Biochemist: The target is UPF0102 protein HND50_14805 from a Calditrichota bacterium: MGNKTANQVLGKKGEQLAKKYLEQAGHNIIAENYRSGRSELDIISQKDSTVVVSEVKSFYSKPLGAAEFRVNKRKQQQIIKGVYGFLSENPKYEGQDVRLDVIVVDFSSYPANITHHQSAFYDDGDY

The starting nanobody, numbered sequentially along its chain, is: EVQLVESGGGLVQPGGSLRLSCTASGMTGRIKIMGWYRQAPGNQRELAATIIKYTSKLYADSVKGRFTISRDKNTVYLQMNSLKPEDTAVYYCHLEAINPRGEDYEYWGQGTQVTVSS

Structure prediction before any mutation:
């Protein structure tokens, strides 16, 4: 019970910090937690005529192994399907290039450390 | 019987160019997403480029600025410029489509070899 509640709070707080980070980096926020088919897109923003979809990963203690910071192929494909749905529902963004980013929010220190991995779609590693 | 027919692979010197094409035939639905994945020996298959709704392009960071994806109806192209030895891989055409009943499905090509060798 407490772990699930803490995970929900962590996820929300991480997304709020990632949004603020993106705004400070010059992004215009289009949507948060956008549902499209089977996908939920954490943050959709626009910068330099590019639609940027950011996956937010948050933790209180460093995860085991570097693979925790990757977006695996299955998740990548789900996000791409979600972008299709987003563009269908928001035609004014059709024709713009798309970029898929990962934002890691590390709460193991204060203030939280934010790492922005631009264009950060990686192959699945062994896990 | 959907079939993806890839062409345009081959051997090229570093700095050279190749143009891949892939045509989908036998479609009974609407193609939503077309793209190219690649697999080098010893590696997992990775995205190189994909085009969403005909015009919205997404590139892997390693090819951005050098590769250009485009689509015309059921054919997707990948213009590969300034080729490097690191681009050596089998390139697979990939599509995602929706049938008239609203069900999503995907298809893969058989792959075409691209070799960049000095």
């Amino acid at each position: 019970m407490g772990n699930k509640t803490a995970n929900q709070v962590l996820g929300k707080k991480g997304e709020q910090l990632a949004k603020k980070y993106l705004e400070q980096a010059g992004h215009n926020i289009i949507a948060e937690n956008y549902r499209s088919g089977r996908s939920e897109l954490d943050i959709i923003s626009q910068k330099d005529s590019t639609v940027v979809v950011s996956e937010v990963k948050s933790f209180y203690s460093k995860p085991l192994g570097a693979a925790e910071f990757r977006v695996n192929k299955r998740k990548q494909q789900q996000i791409i399907k979600g972008v299709y749905g987003f563009l269908s529902e928001n035609p004014k963004y059709e024709g713009q290039d798309v970029r898929l980013d990962v934002i890691v929010v590390d709460f193991s220190s204060y203030p939280a450390n934010i790492t922005h991995h631009q264009s950060a779609f990686y192959d699945d590693g062994d896990y | 019987e959907v079939q993806l027919v890839e062409s345009g692979g081959g051997l090229v010197q570093p700095g050279g160019s190749l143009r891949l094409s892939c045509t989908a035939s036998g479609m009974t639905g609407r193609i939503k997403i077309m793209g190219w994945y690649r697999q080098a020996p010893g590696n997992q298959r990775e995205l190189a480029a994909t085009i969403i709704k005909y015009t919205s392009k997404l590139y892997a960071d390693s090819v951005k600025g050098r590769f250009t994806i485009s689509r015309d109806k059921n054919t997707v192209y990948l213009q590969m410029n300034s080729l490097k030895p690191e681009d050596t891989a089998v390139y697979y055409c990939h599509l995602e489509a929706i049938n008239p009943r609203g069900e999503d499905y995907e298809y893969w090509g058989q792959g075409t070899q691209v070799t960049v060798s000095s």

Structural biologist: The structures and outcomes here are computed, not measured, and may not reflect real binding.

Biochemist: Does the nanobody mutant with I33->V, T55->R and L58->E lose affinity for the target?

Structural biologist: Yes, predicted affinity falls sharply, and no reliable pose emerges. In the starting binder, I33 of CDR1 rests on the target's helix at I80 and Y84. In CDR2, T55 hydrogen-bonds to the backbone of target G95, and L58 lies against target strand residues V98 and L100. A charge on that greasy strand is plausibly costly, but the substitutions can't be separated.

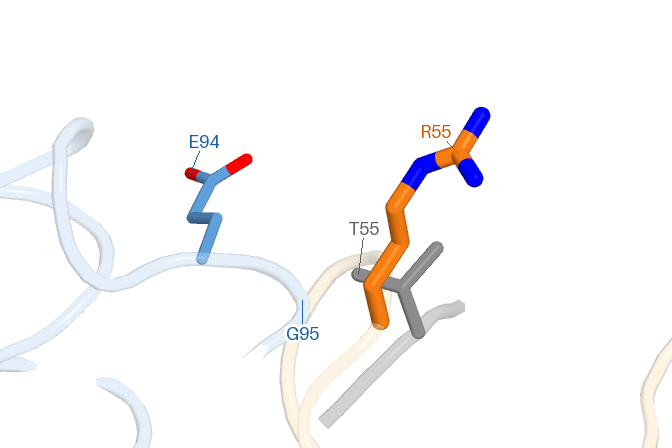
T55->R laid onto the earlier pose near target E94 and G95, with the old side chain gray, the new one orange and target residues blue. In every panel, a dashed line is a polar contact in that particular model; some don't hold up in repeat predictions, and the text doesn't count them.

Biochemist: What's the likely effect of K32->M, I33->F and K57->R?

Structural biologist: Likely a gain in binding, making this the best design so far. In CDR1, M32 keeps the contact with target Y84 and adds K81, while F33 trades Y84 for Q77 and K81, retaining I80. These nonpolar side chains may cover the helix better. In CDR2, R57 preserves the backbone hydrogen bond to target V98. No substitution earns the credit alone.

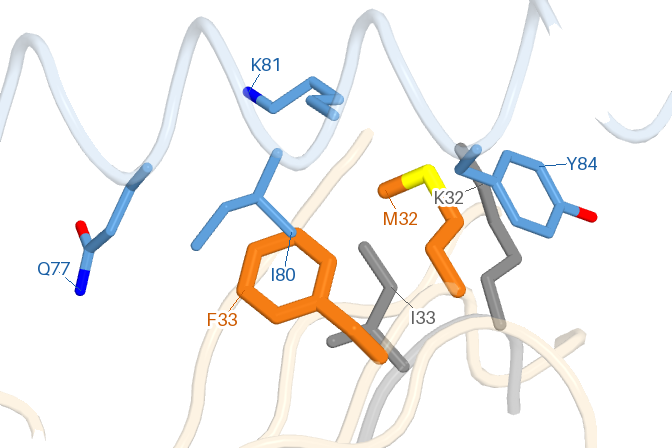
I33->F and K32->M beside target Q77, I80, K81 and Y84.

Biochemist: Good or bad for binding: R30->E, K53->G and R57->K?

Structural biologist: Very bad, by prediction, with no dependable pose. Binder R30 in CDR1 only grazes target Y84, and position 57 bonds through its backbone. K53 in CDR2 has more to lose: packing against target Y84, a hydrogen bond to S88 and a salt bridge with E94. Glycine offers no side chain for these, which may contribute.

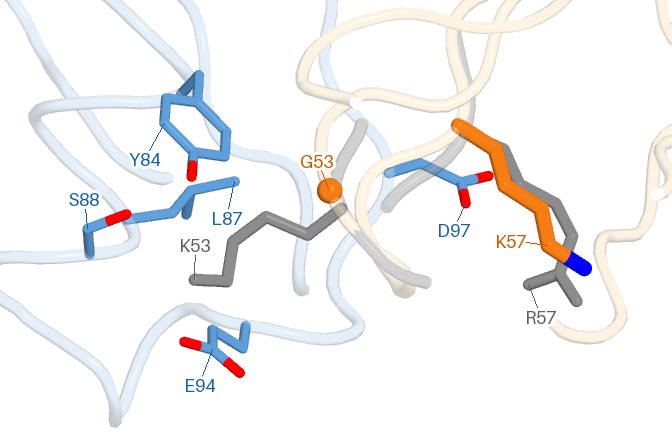
K53->G and R57->K laid onto the earlier pose near target Y84, S88, E94 and D97.

Biochemist: Would R30->K with D104->E be a gain or a loss?

Structural biologist: Neither, as modelled, so they aren't kept. Binder K30 brushes target Y84 as arginine does, and E104 in CDR3 retains aspartate's packing and salt bridge with target K81. Both swaps conserve charge, which fits the result.

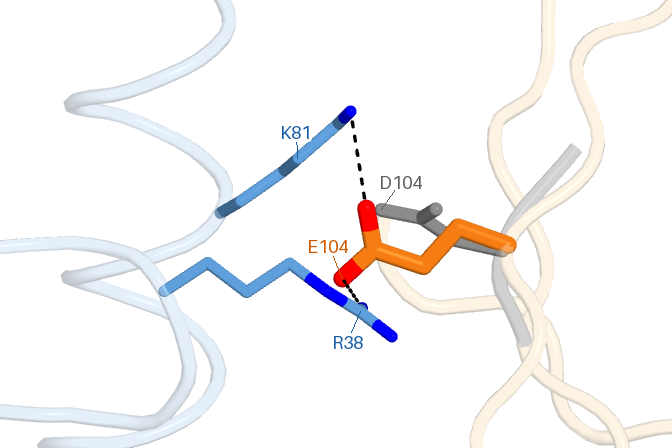
D104->E with target R38 and K81.

Biochemist: Is binding lower or higher after T55->S and D104->E?

Structural biologist: Higher, the prediction says, and both are carried forward. Binder S55 gives up threonine's hydrogen bond to target G95 and only skims E94 and G95, while E104 keeps the salt bridge with target K81. Binder Q44 and K53 pick up contacts with target G125 and S88. D104->E made little difference alongside R30->K, so serine may be responsible, though its own contacts don't explain why.

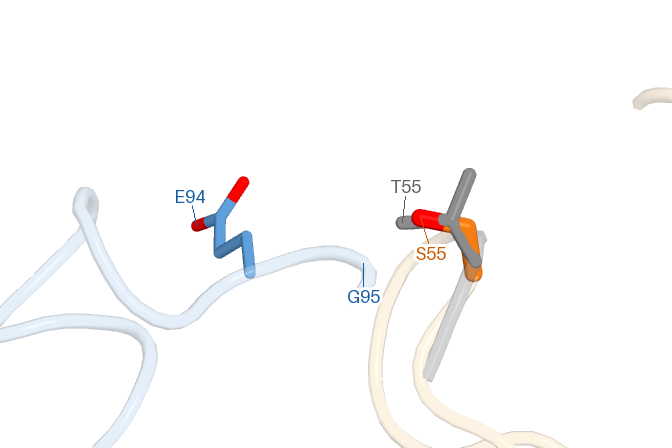
T55->S next to target E94 and G95.

Biochemist: True or false: Y54->R, S56->Y and E104->D strengthen binding.

Structural biologist: False; predicted binding is far weaker, and the nanobody docks differently. In CDR2, S56 normally hydrogen-bonds to the backbone of target loop residues G95 and Q96, whereas Y56 ends up on target A6. Binder position 54 loses its faint touch on target E94, and D104 leaves target K81 for Q16. Tyrosine may be too bulky for serine's place against the loop.

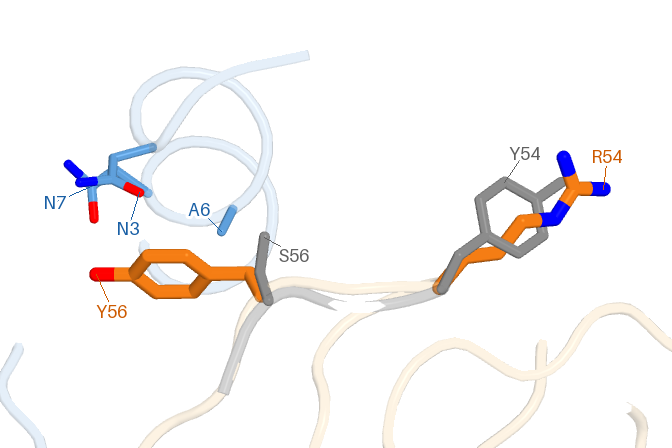
S56->Y and Y54->R near target N3, A6 and N7, with the old binder laid onto the new pose.

Biochemist: Does the mutant with R30->H, F33->Y and S56->K lose affinity?

Structural biologist: Yes, a large loss is predicted, without a credible pose. Binder R30 has little contact to forfeit. Tyrosine adds a hydroxyl where F33 fits against target Q77, I80 and K81, and lysine removes the S56 hydroxyl that suits the target's loop backbone. Either could matter.

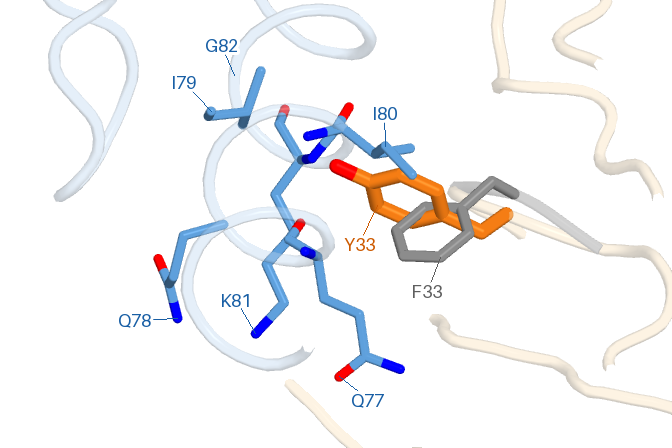
F33->Y laid onto the earlier pose beside target Q77, I80 and K81.

Biochemist: What's the likely effect of M32->F, S56->G and E104->D?

Structural biologist: Likely a severe loss, and the pose is unresolved. A rigid ring replaces the flexible M32 against target K81 and Y84, and the acid facing K81 shortens. Glycine at binder position 56 can't crowd anything, so if that position is responsible, the missing hydroxyl matters as well as size.

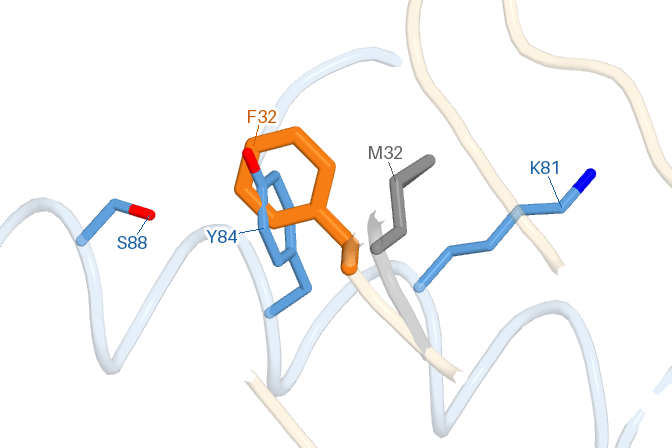
M32->F laid onto the earlier pose near target K81, Y84 and S88.

Biochemist: Good or bad for binding: R30->K and K53->G?

Structural biologist: Bad, by a wide computed margin, with no trustworthy pose. R30->K was tolerated earlier, so suspicion falls on removing binder K53, which lies across target Y84, L87, S88 and E94. With this set of neighbours, glycine seems to leave that loss uncompensated.

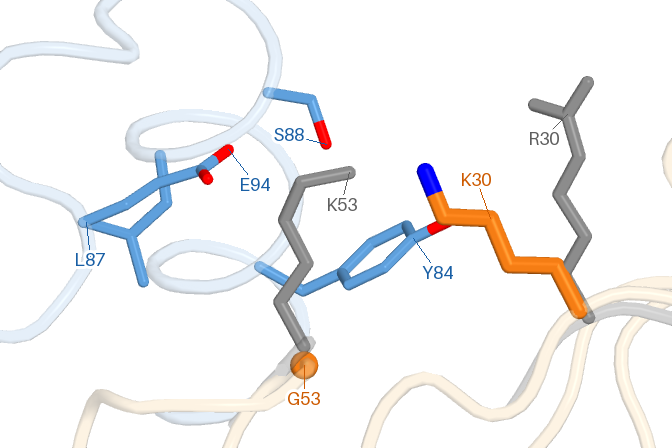
K53->G and R30->K laid onto the earlier pose near target Y84, L87, S88 and E94.

Biochemist: Would K53->R, Y54->M and S56->R be a gain or a loss?

Structural biologist: A heavy predicted loss, and the complex can't be placed reliably. Binder position 53 stays positive but grows, and Y54 has only a marginal contact with target E94 to lose. Arginine at 56 again displaces the serine bonded to target G95 and Q96, a recurring suspect.

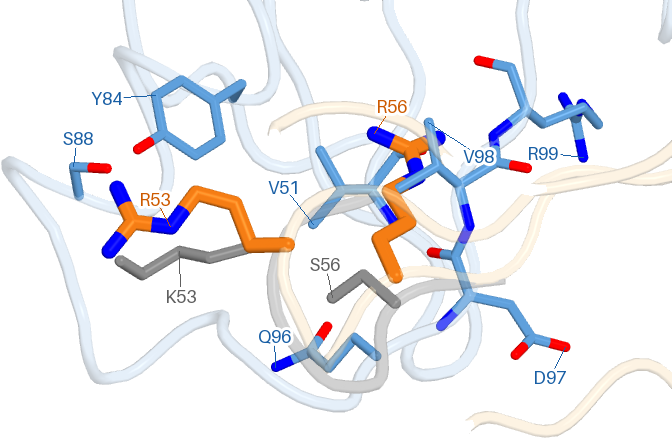
K53->R and S56->R laid onto the earlier pose near target Y84, S88, Q96 and D97.

Biochemist: Is binding lower or higher after F33->L, S55->D and S56->P?

Structural biologist: Much lower in the prediction, with no convincing pose. Leucine offers the target's helix less surface than F33, and aspartate puts a negative charge near target E94. Proline removes the S56 hydroxyl and constrains the binder's backbone just before it pairs with target V98. Any of these could contribute.

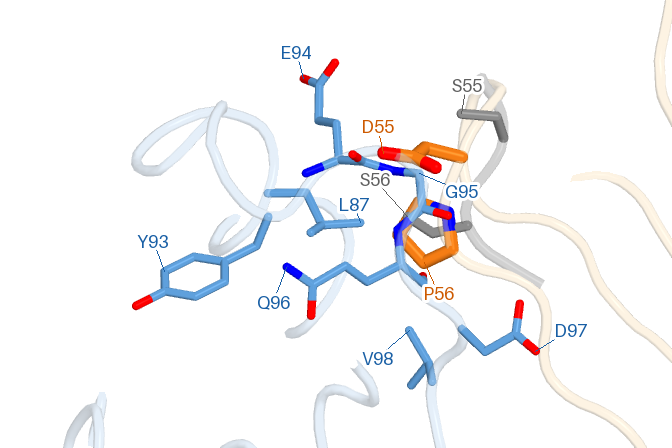
S56->P and S55->D laid onto the earlier pose along target E94, G95, Q96 and D97.

Biochemist: True or false: K53->G with Y54->E strengthens binding.

Structural biologist: False; predicted binding is essentially unchanged, and the pair isn't adopted. Binder G53 only skims target Y84 and E94, but E54 now packs against E94 and hydrogen-bonds to it through the backbone, where tyrosine hardly reached. Binder R57 also meets target D97, while some framework contacts drop away. So K53 is dispensable here, perhaps because the new backbone bond compensates.

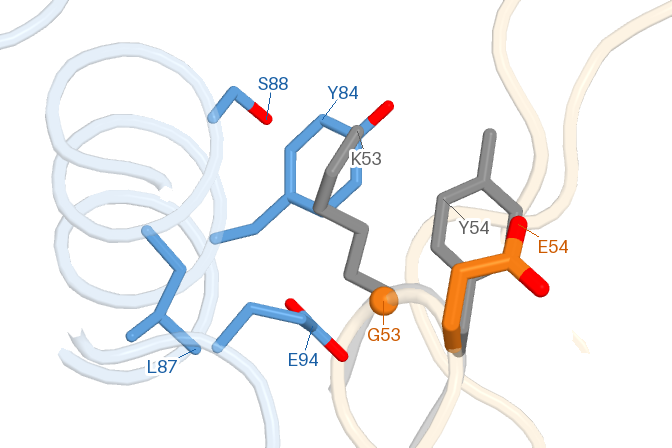
K53->G and Y54->E beside target Y84, L87, S88 and E94.

Biochemist: Does the mutant with S55->K and L58->Y lose affinity?

Structural biologist: Yes, modelled affinity drops steeply, and the pose changes. Binder L58 normally nestles among target I80, V98, R99, L100 and F121. Y58 instead hydrogen-bonds to target N7 and leans on Y60, while K55 has no lasting contact. The largely hydrophobic site may not accommodate tyrosine.

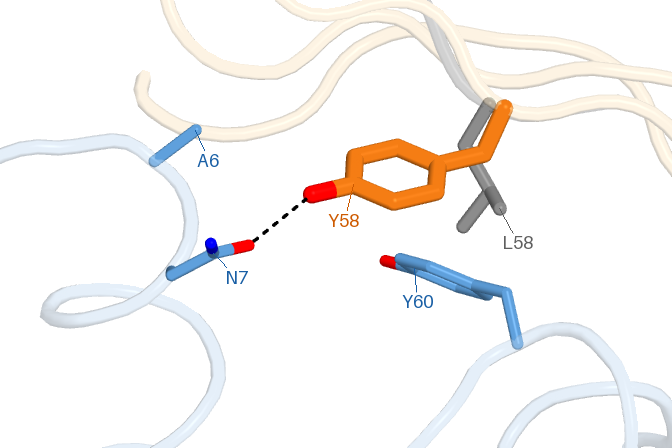
L58->Y near target A6, N7 and Y60, with the old binder laid onto the new pose.

Biochemist: What's the likely effect of L58->Y with E106->N?

Structural biologist: Likely a large loss. In CDR3, position 106 loses only a glancing contact with target Q77, but Y58 again moves to target N7 and Y60. The same displacement with a different partner substitution points to L58->Y as the cause.

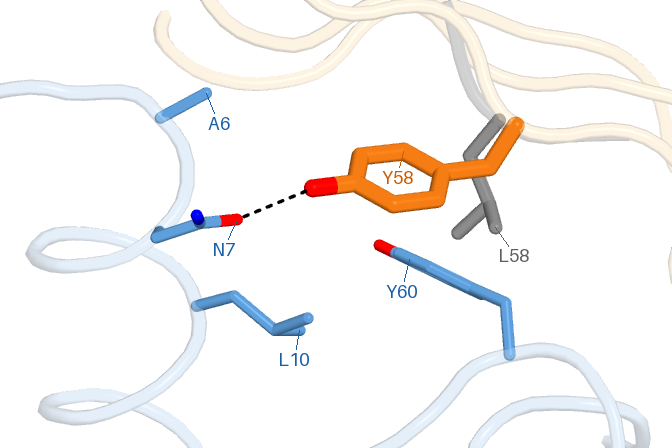
L58->Y near target A6, N7, L10 and Y60, with the old binder laid onto the new pose.

Biochemist: Good or bad for binding: K53->G, Y54->E and E96->V?

Structural biologist: Good, as computed, and this becomes the best design so far. Binder G53 again sheds most of lysine's contacts, and E54 makes its backbone bond to target E94. In CDR3, V96 gives up a salt bridge with target K81 and only brushes it, while E106 gains a hydrogen bond to target Q77. The pair at 53 and 54 was neutral alone, so E96->V makes the difference in this setting. With E104 already serving K81, another acid may cost more to bury than it returns.

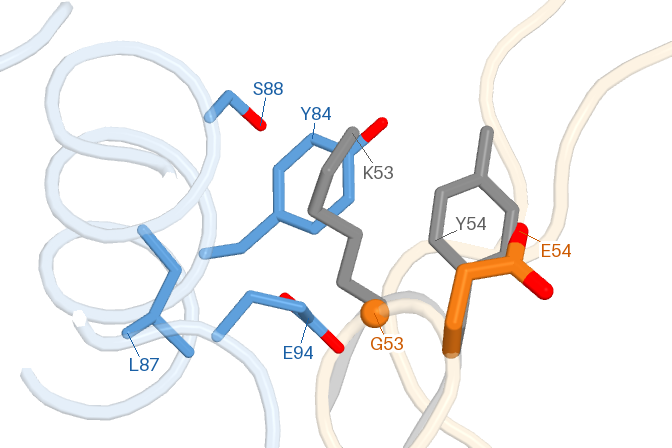
K53->G and Y54->E with target Y84, L87, S88 and E94.

Biochemist: Would G29->D, E54->Y and I98->E be a gain or a loss?

Structural biologist: A predicted loss. Position 29 in CDR1 stays clear of the target, and E98 in CDR3 turns a light touch on target Y84 into a hydrogen bond. Y54, however, loses the backbone bond to target E94. That fits the idea that G53 works better beside E54, though the other substitutions may contribute.

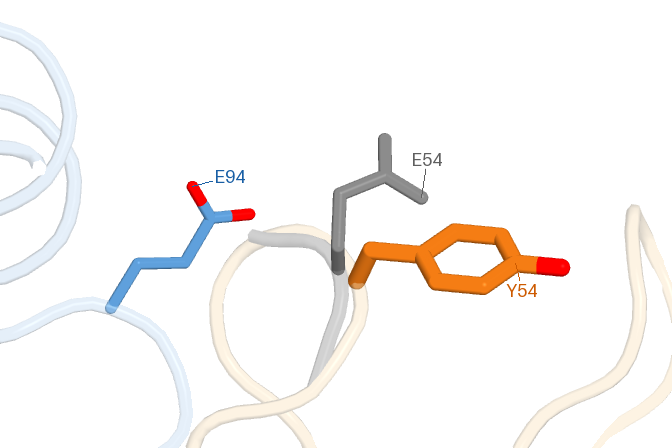
E54->Y next to target E94.

Biochemist: Is binding lower or higher after L58->V and E104->D?

Structural biologist: Lower, according to the prediction. Binder V58 still touches target V98 and L100 but no longer packs against I80, R99 or F121. D104 keeps its salt bridge with target K81 but loses the packing, and binder S55 loses the hydrogen bonds it now makes to target E94. Both shorter side chains seem to fill the interface less well.

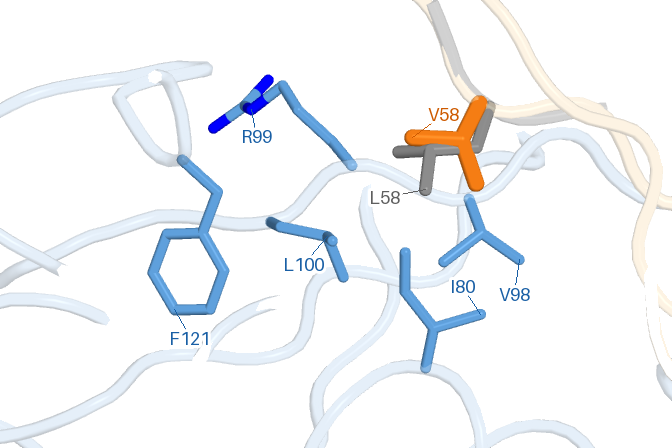
L58->V among target I80, V98, R99, L100 and F121.

Biochemist: Which design is best overall?

Structural biologist: The one carrying K32->M, I33->F, K53->G, Y54->E, T55->S, K57->R, E96->V and D104->E. It is predicted to bind far better than the start, with a confidently modelled interface: EVQLVESGGGLVQPGGSLRLSCTASGMTGRIMFMGWYRQAPGNQRELAATIIGESSRLYADSVKGRFTISRDKNTVYLQMNSLKPEDTAVYYCHLVAINPRGEEYEYWGQGTQVTVSS

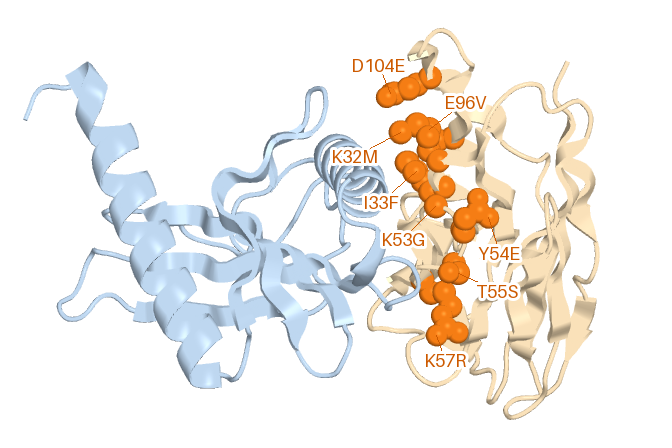
The final complex, with the target pale blue, the binder pale orange and side chains that differ from the start as orange spheres.

Biochemist: What does this target want from a binder?

Structural biologist: The predictions favor nonpolar cover for the target's helix around I80, K81 and Y84, supplied by binder M32, F33 and I52. Beside it, the patch around target V98, L100 and F121 prefers leucine at binder position 58. Mutants with valine, tyrosine or glutamate there all fare worse.

Along the target's loop, they favor precise hydrogen bonding: binder E54 and S55 to E94, and S56 to the backbone of G95 and Q96. Binder R57 continues this, pairing its backbone with target V98 and forming a salt bridge with D97. For target K81, they favor glutamate at binder position 104, with valine rather than another acid at 96.

They argue against charged residues at binder position 55, replacing S56, and putting glycine at 53 without E54. Those warnings come from combined substitutions, so each remains an inference.